# Side-chain edits in a minibinder against a CDC48 N-terminal subdomain protein

The target, a CDC48 N-terminal subdomain domain-containing protein from Thermoprotei, presents a site where aliphatic side chains lie alongside arginines and glutamates. A binder must cover the nonpolar surface without stranding charged groups away from water or a partner.

Target sequence: MSESSESEKREERKIDIKALVAVIPPASQVLGRHQKKTIPERRIRIRLSEDVERDKAKINPSLAKELGIKDKLVIVVAGRKRFVFNSVLDDSVKVNEAYVNAELMRDNGIADNSIATIRRVGS

Starting sequence of the 84-residue helical minibinder: HMTLMELELLMFSIYIEAREELKAKAGGDEKKKMYMLDLAEQVVNVLEDIQSQLKGQGASNAEVAKFLIENKDYIIELFKEKLN

Predicted complex (target, then binder):
């Protein structure tokens, strides 16, 4: 019979979610002083298309506006592979998706629906 | 039975839900909107930390998913409090 060491819990080991979140500072603390400037990012789902050129990624215009993407964007898959694409804006693309060339992704071992981050090219 | 990809899809859906909730909480407050993006990325870090800890304790992908589903709303509320 295992016991939790976090508190008086008698069940299997548990995660102290409150503690994990507690280390993140509240907005009032961060915004009351200089804060590090960062380039905005979002997590998106990679979608594969045979019709998208290898140097391009199709994204929703709303996503591009939110991230400040004008002509080039960066996609990073699983924090390991980094791609730079020319953006193509297409209203039919869901805001949480990016369409990229299927052959390129297969060449890099990246499956449809893979999770990635997207941001503008740094400036 | 659950694959790693299916678990990652669940975690992504939780991230999306959390991001929308944080965006709504920030409202029109320009300073909070700037921090909201950083907070949303921290949601992912917390979800991944939970996954890693549970997997280190022998949990299956399905057990991790069950834990995340059961605690999703709590996690989101804790993050929303950071924007108060």
């Amino acid at each position: 019979m295992s016991e939790s060491s976090e508190s008086e819990k008698r069940e299997e080991r548990k995660i102290d979610i409150k503690a994990l979140v507690a280390v993140i500072p509240p907005a009032s603390q961060v915004l009351g002083r200089h804060q590090k400037k960062t380039i905005p990012e979002r997590r998106i789902r990679i979608r594969l298309s045979e019709d998208v050129e290898r140097d391009k990624a199709k994204i929703n215009p709303s996503l591009a506006k939110e991230l400040g993407i004008k002509d080039k964007l960066v996609i990073v898959v699983a924090g390991r592979k980094r791609f730079v694409f020319n953006s193509v804006l297409d209203d039919s693309v869901k805001v949480n998706e990016a369409y990229v060339n299927a052959e390129l992704m297969r060449d890099n071992g990246i499956a449809d629906n893979s999770i990635a981050t997207i941001r503008r090219v740094g400036s | 039975h659950m694959t790693l990809m299916e678990l990652e899809l669940l975690m992504f859906s939780i991230y999306i839900e959390a991001r929308e909730e944080l965006k709504a909480k920030a409202g029109g407050d320009e300073k909070k909107k700037m921090y909201m993006l950083d907070l949303a990325e921290q949601v992912v870090n917390v979800l991944e930390d939970i996954q890693s800890q549970l997997k280190g304790q022998g949990a299956s992908n399905a057990e991790v998913a069950k834990f995340l589903i059961e605690n999703k709303d709590y996690i989101i509320e804790l993050f929303k409090e950071k924007l108060n």

All structures and effects described here are computed from models of the binding interface, not measured. Each mutant is compared with the parent sequence, meaning the best design up to that point.

## F67V

F67V shrinks an aromatic residue in binder helix 3. Its original contacts are unknown because the starting design has no reliable placement on the target. The edit is predicted to leave the binder about as potent at binding as the parent sequence. The mutant is also unplaced, so the comparison says little about this position, and F67 stays.

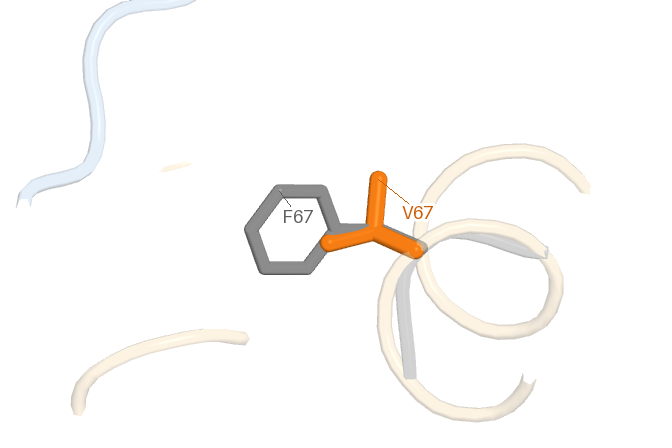
F67V, with the earlier binder superposed on the mutant's pose and no target residue near enough to draw; close-ups show old side chains in gray, new ones in orange and target residues in blue. In every panel, a dashed line is a polar contact in that particular model; the text counts only contacts that most of the models share.

## Q57G

Q57G removes a helix 2 side chain whose partners are likewise undefined. In this binder, the edit does not appreciably alter predicted binding. No dependable binding mode emerges, and Q57 is retained.

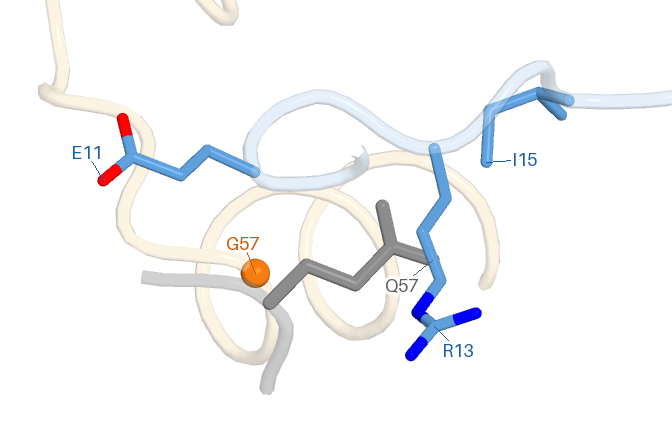
Q57G, with target E11, R13 and I15.

## Y35F

Y35F deletes a hydroxyl from helix 2, again without known contacts. In simulations of the complex, the mutant is predicted to bind about as favorably as the parent sequence. Its placement remains uncertain, and Y35 stays.

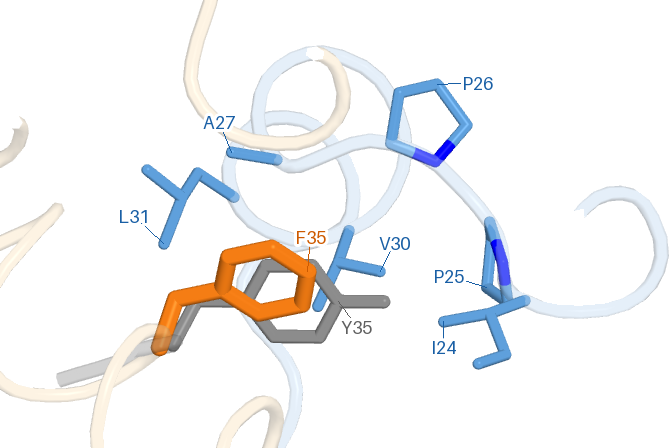
Y35F, with target I24, P25, P26, A27, V30 and L31.

## D38Y

D38Y replaces a helix 2 carboxylate, which has no assignable partner, with an aromatic ring. The edit may render the binder more potent at binding than the parent sequence, according to the models. The complex now has a defined arrangement, in which Y38 grazes target I24. So light a contact suggests that removing a charge near nonpolar surface could matter as much as adding the ring. D38Y is carried forward.

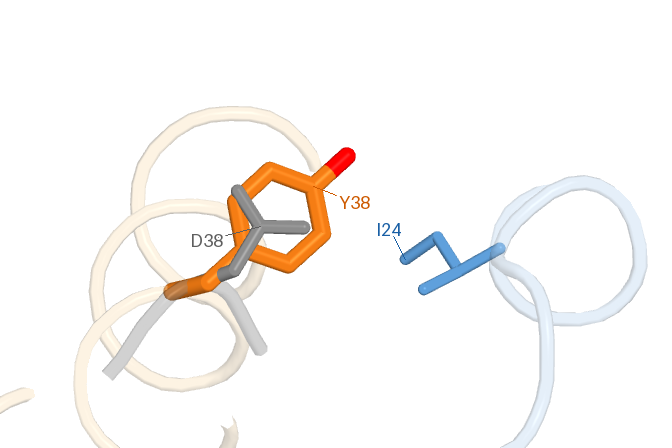
D38Y, with target I24.

## L37K

L37K puts a charge in helix 2 where leucine rests against target P40. The edit reduces predicted binding. The mutant cannot be placed reliably, plausibly because lysine is a poorer partner for the nonpolar proline ring. L37 stays.

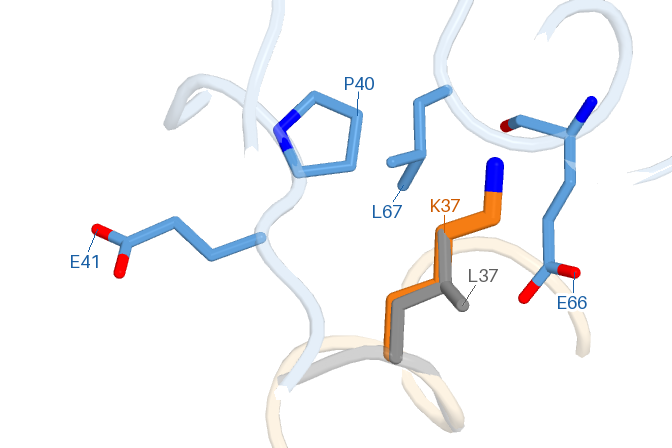
L37K superposed on the parent pose, with target P40, E41, E66 and L67.

## F67D

F67D alters a helix 3 ring that, in the current parent sequence, lies against target I15 and I17. The mutant is predicted to bind less favorably and is set aside. It has no settled pose, probably because aspartate offers little nonpolar surface and is costly to dehydrate beside isoleucines.

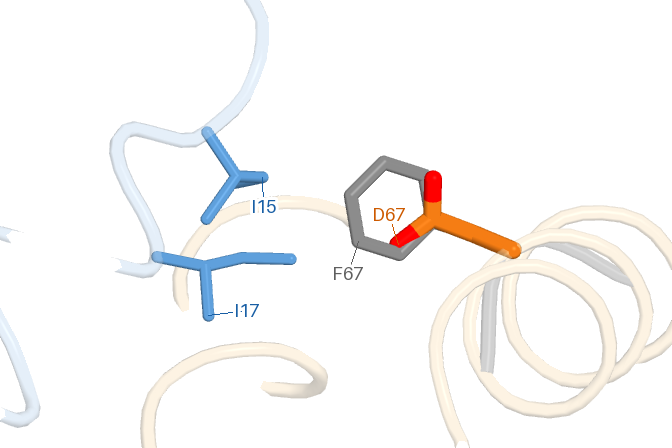
F67D superposed on the parent pose, with target I15 and I17.

## F12M

F12M substitutes a flexible chain for the helix 1 ring that contacts target R43, I44, R45, N96 and I115. The edit is expected to make the binder less potent at binding, so F12 stays. The placement becomes uncertain, suggesting that hydrophobicity alone cannot replace a broad, rigid ring.

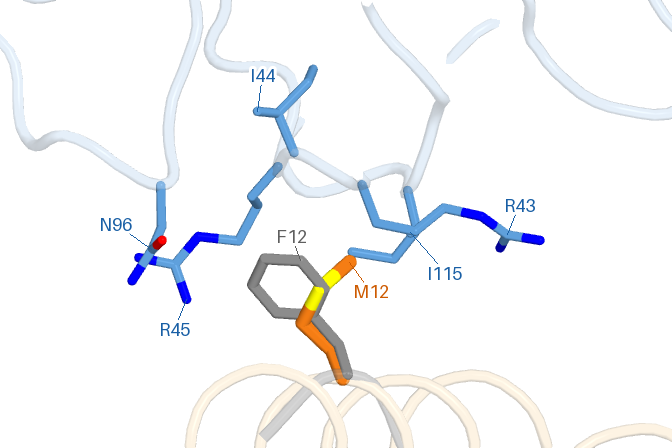
F12M superposed on the parent pose, with target R43, I44, R45, N96 and I115.

## K31V

K31V shortens a helix 2 side chain that leans on target L31. In this binder, the edit reduces computed binding and is not kept. No reliable pose remains. Valine may lack the reach of lysine's methylene chain, and its branching suits helices less well.

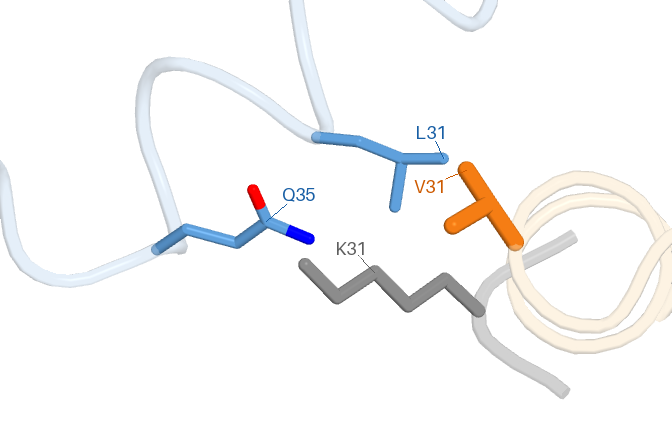
K31V, with target L31 and Q35.

## F12I

F12I places a branched aliphatic residue where the helix 1 phenylalanine meets target R43, I44, R45, N96 and I115. In simulations, this mutant is predicted to bind less favorably than the parent sequence, which stands. Like methionine, isoleucine leaves the complex ill defined, consistent with a need for the ring's size and flat shape.

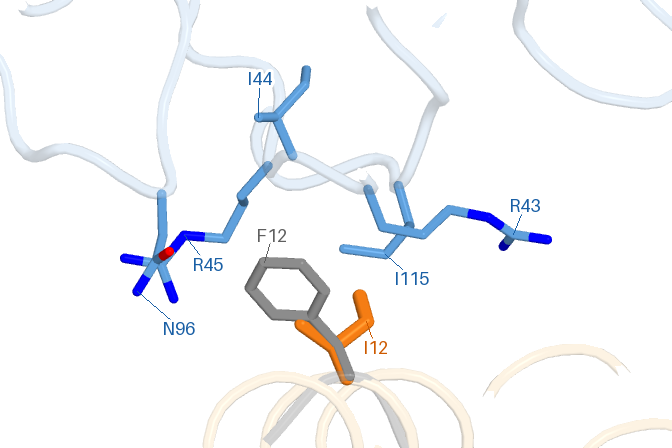
F12I superposed on the parent pose, with target R43, I44, R45, N96 and I115.

## R19E

R19E reverses a charge in helix 1. The arginine forms a salt bridge with target E66 but also lies against the like-charged target R42. The edit is predicted to render the binder less potent at binding, and R19 stays. The mutant has no trustworthy pose; repulsion from target E66 may outweigh any attraction to R42.

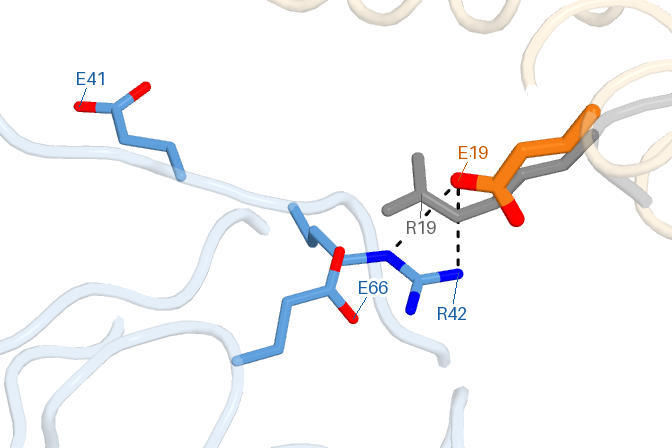
R19E, with target E41, R42 and E66.

## S13D

S13D adds a negative charge at a helix 1 position with no persistent target contact. The edit greatly boosts predicted binding and is carried forward. D13 has no persistent contact either. Elsewhere, binder M34 gains target T38 and binder L37 gains target I39, while a close approach between E41 of each chain disappears. Binder Y15 loses its hydrogen bond to the target R43 backbone, and binder R19 its packing against target R42. Longer-range attraction to the target's arginines is possible, but direct contacts do not explain the gain.

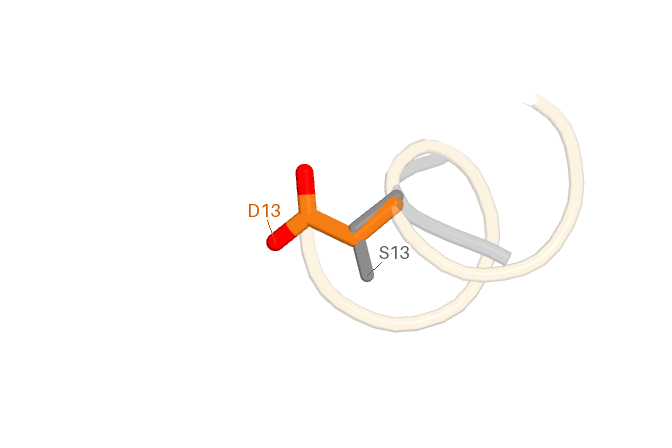
S13D, with no target residue near enough to draw.

## N71W

N71W enlarges a helix 3 residue that touches target I17. In the simulated complex, the mutant is predicted to bind less favorably than the parent sequence, so N71 stays. W71 still touches I17 and finds no new partner. Binder L9 shifts from target I115 to R45 and N113, and binder M34 leaves target K37 and T38. The bulky ring may disturb the fit, although the contacts give no clear cause.

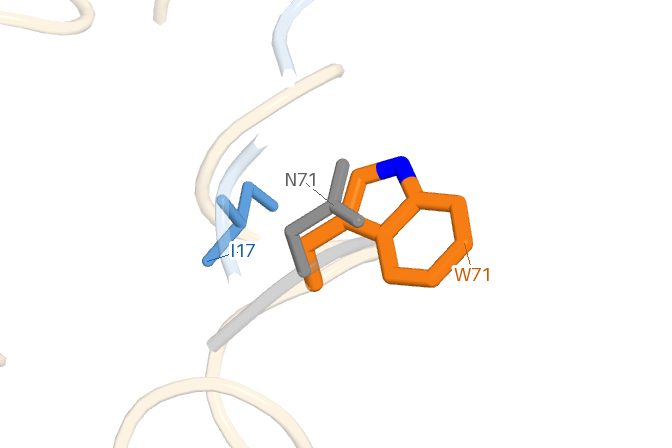
N71W, with target I17.

## D49V

D49V makes a helix 2 residue nonpolar where it meets target L20. The models suggest that the edit renders the binder less potent at binding, and D49 stays. V49 keeps the L20 contact while others rearrange: binder M34 trades target K37 and T38 for L31, and binder L9 replaces M5 at target N113. The position may be partly exposed to water, which would favor aspartate despite its nonpolar neighbor.

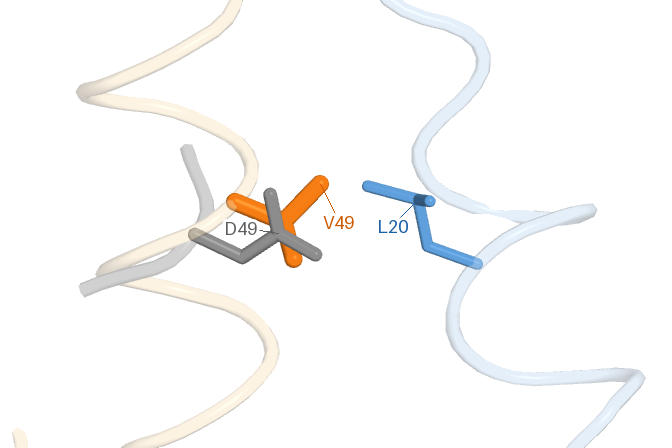
D49V, with target L20.

## V44W

V44W introduces a large ring in helix 2, where valine contacts target R43. In this binder, the edit strongly boosts computed binding and is carried forward. W44 retains R43 and also reaches target I115, while binder Y15 regains its hydrogen bond to the R43 backbone. The indole probably covers surface that valine cannot reach. Binder L9 and M34 shift as they do with N71W, so those shifts alone are unlikely to account for the gain.

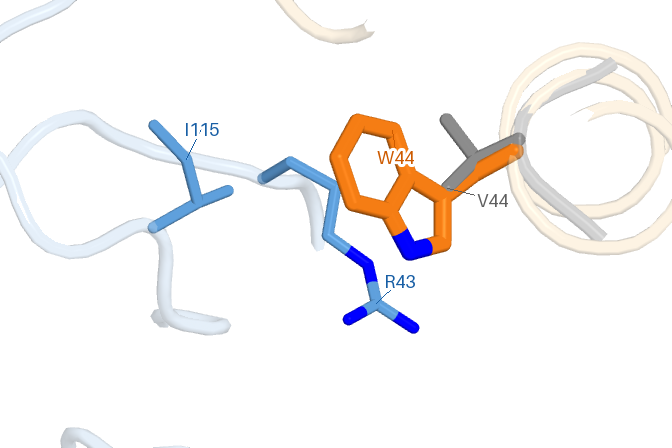
V44W, with target R43 and I115.

## N45D

N45D charges a helix 2 residue that only brushes target R43. In simulations, the mutant is predicted to bind about as favorably as the parent sequence, which is retained. D45 forms a salt bridge with R43, but binder E41 and I50 lose their packing against target E41 and I15, respectively. The bridge may add little because binder E41 already pairs with that arginine.

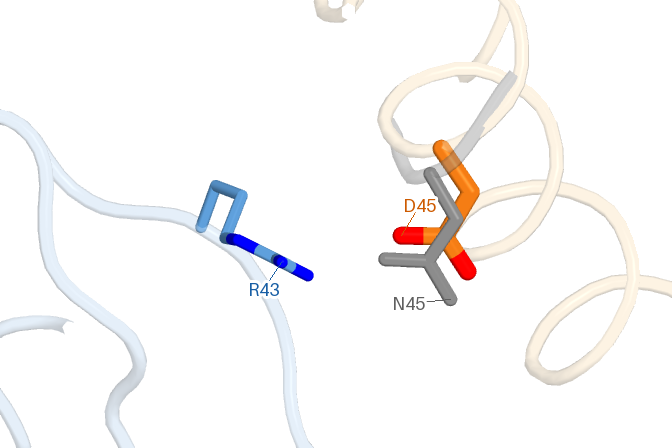
N45D, with target R43.

## F12S

F12S puts a small polar group in place of the helix 1 ring seated among target R43, I44, R45, N96 and I115. The edit is expected to render the binder far less potent at binding, and F12 stays. The defined pose is lost even with W44 present, probably because serine leaves this patch largely uncovered.

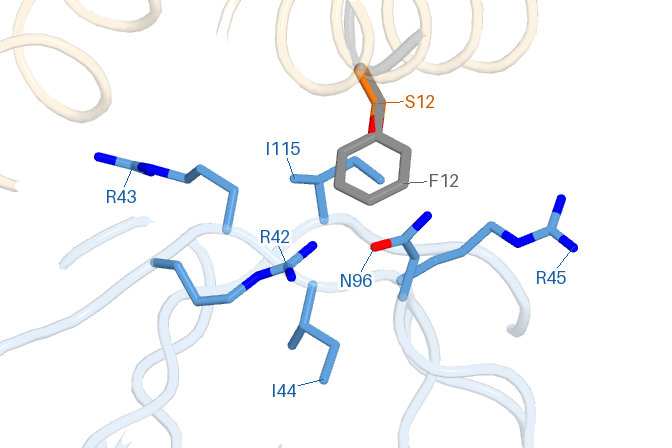
F12S superposed on the parent pose, with target R42, R43, I44, R45, N96 and I115.

## Y74E

Y74E exchanges a helix 3 ring lying on target I17 for a carboxylate. The edit leaves predicted binding essentially unaltered and is not adopted. E74 only skims target I17 and K18. Binder I50 moves from target I15 to L20, which binder D49 releases. The ring may be dispensable because other helix 3 residues also cover I17.

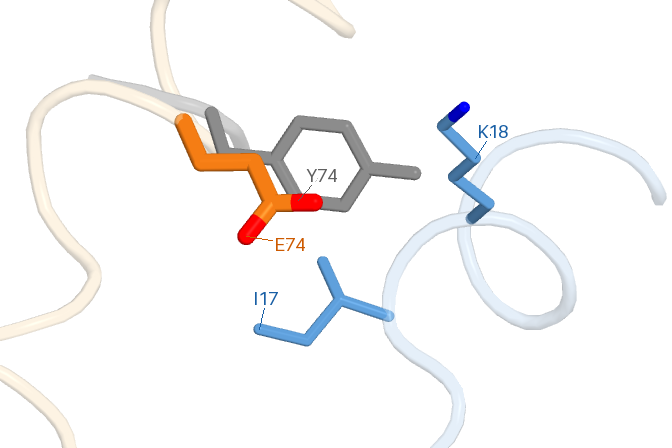
Y74E, with target I17 and K18.

## S13D, D38Y and V44W together

The highest-ranked design carries S13D, D38Y and V44W. It is predicted to bind far more favorably than the starting design, with a confidently modelled interface.

Final sequence: HMTLMELELLMFDIYIEAREELKAKAGGDEKKKMYMLYLAEQVWNVLEDIQSQLKGQGASNAEVAKFLIENKDYIIELFKEKLN

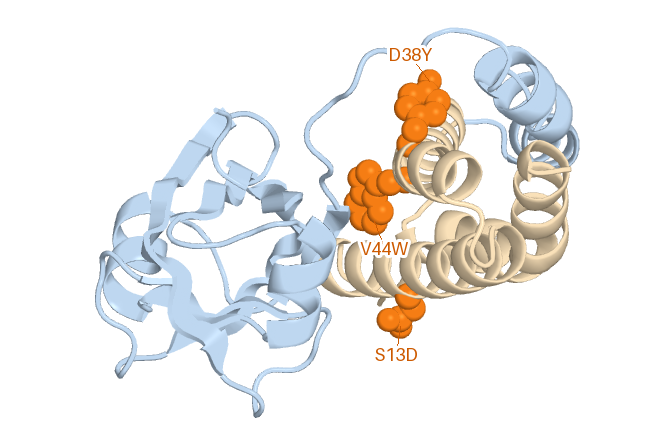
The whole final complex, with the target in pale blue, the binder in pale orange and side chains that differ from the start as orange spheres.

## What the predictions favor

On the target's strands, the predictions favor broad aromatic side chains. Binder F12 covers target R43, I44, R45, N96 and I115, and methionine, isoleucine and serine all fall short there. Binder W44 spans target R43 and I115, while binder Y15 hydrogen-bonds to the R43 backbone.

The target's aliphatic stretch from I15 to I24 is met largely by nonpolar side chains, including binder V46, I50, F67, I75, L78 and F79, although of these only F67 is varied here. Tyrosine is preferred to aspartate at binder position 38, and leucine to lysine at position 37.

Preferences for charge depend on position. The models favor binder R19 opposite target E66, and aspartate over serine at binder position 13 despite its lack of a steady contact. An extra salt bridge to target R43 brings no evident benefit. The predictions argue against removing the binder's F12 ring, reversing the R19 charge, placing charge at positions 37 or 67, and assuming that added hydrophobicity helps, since valine at 31 or 49 and tryptophan at 71 each weaken predicted binding.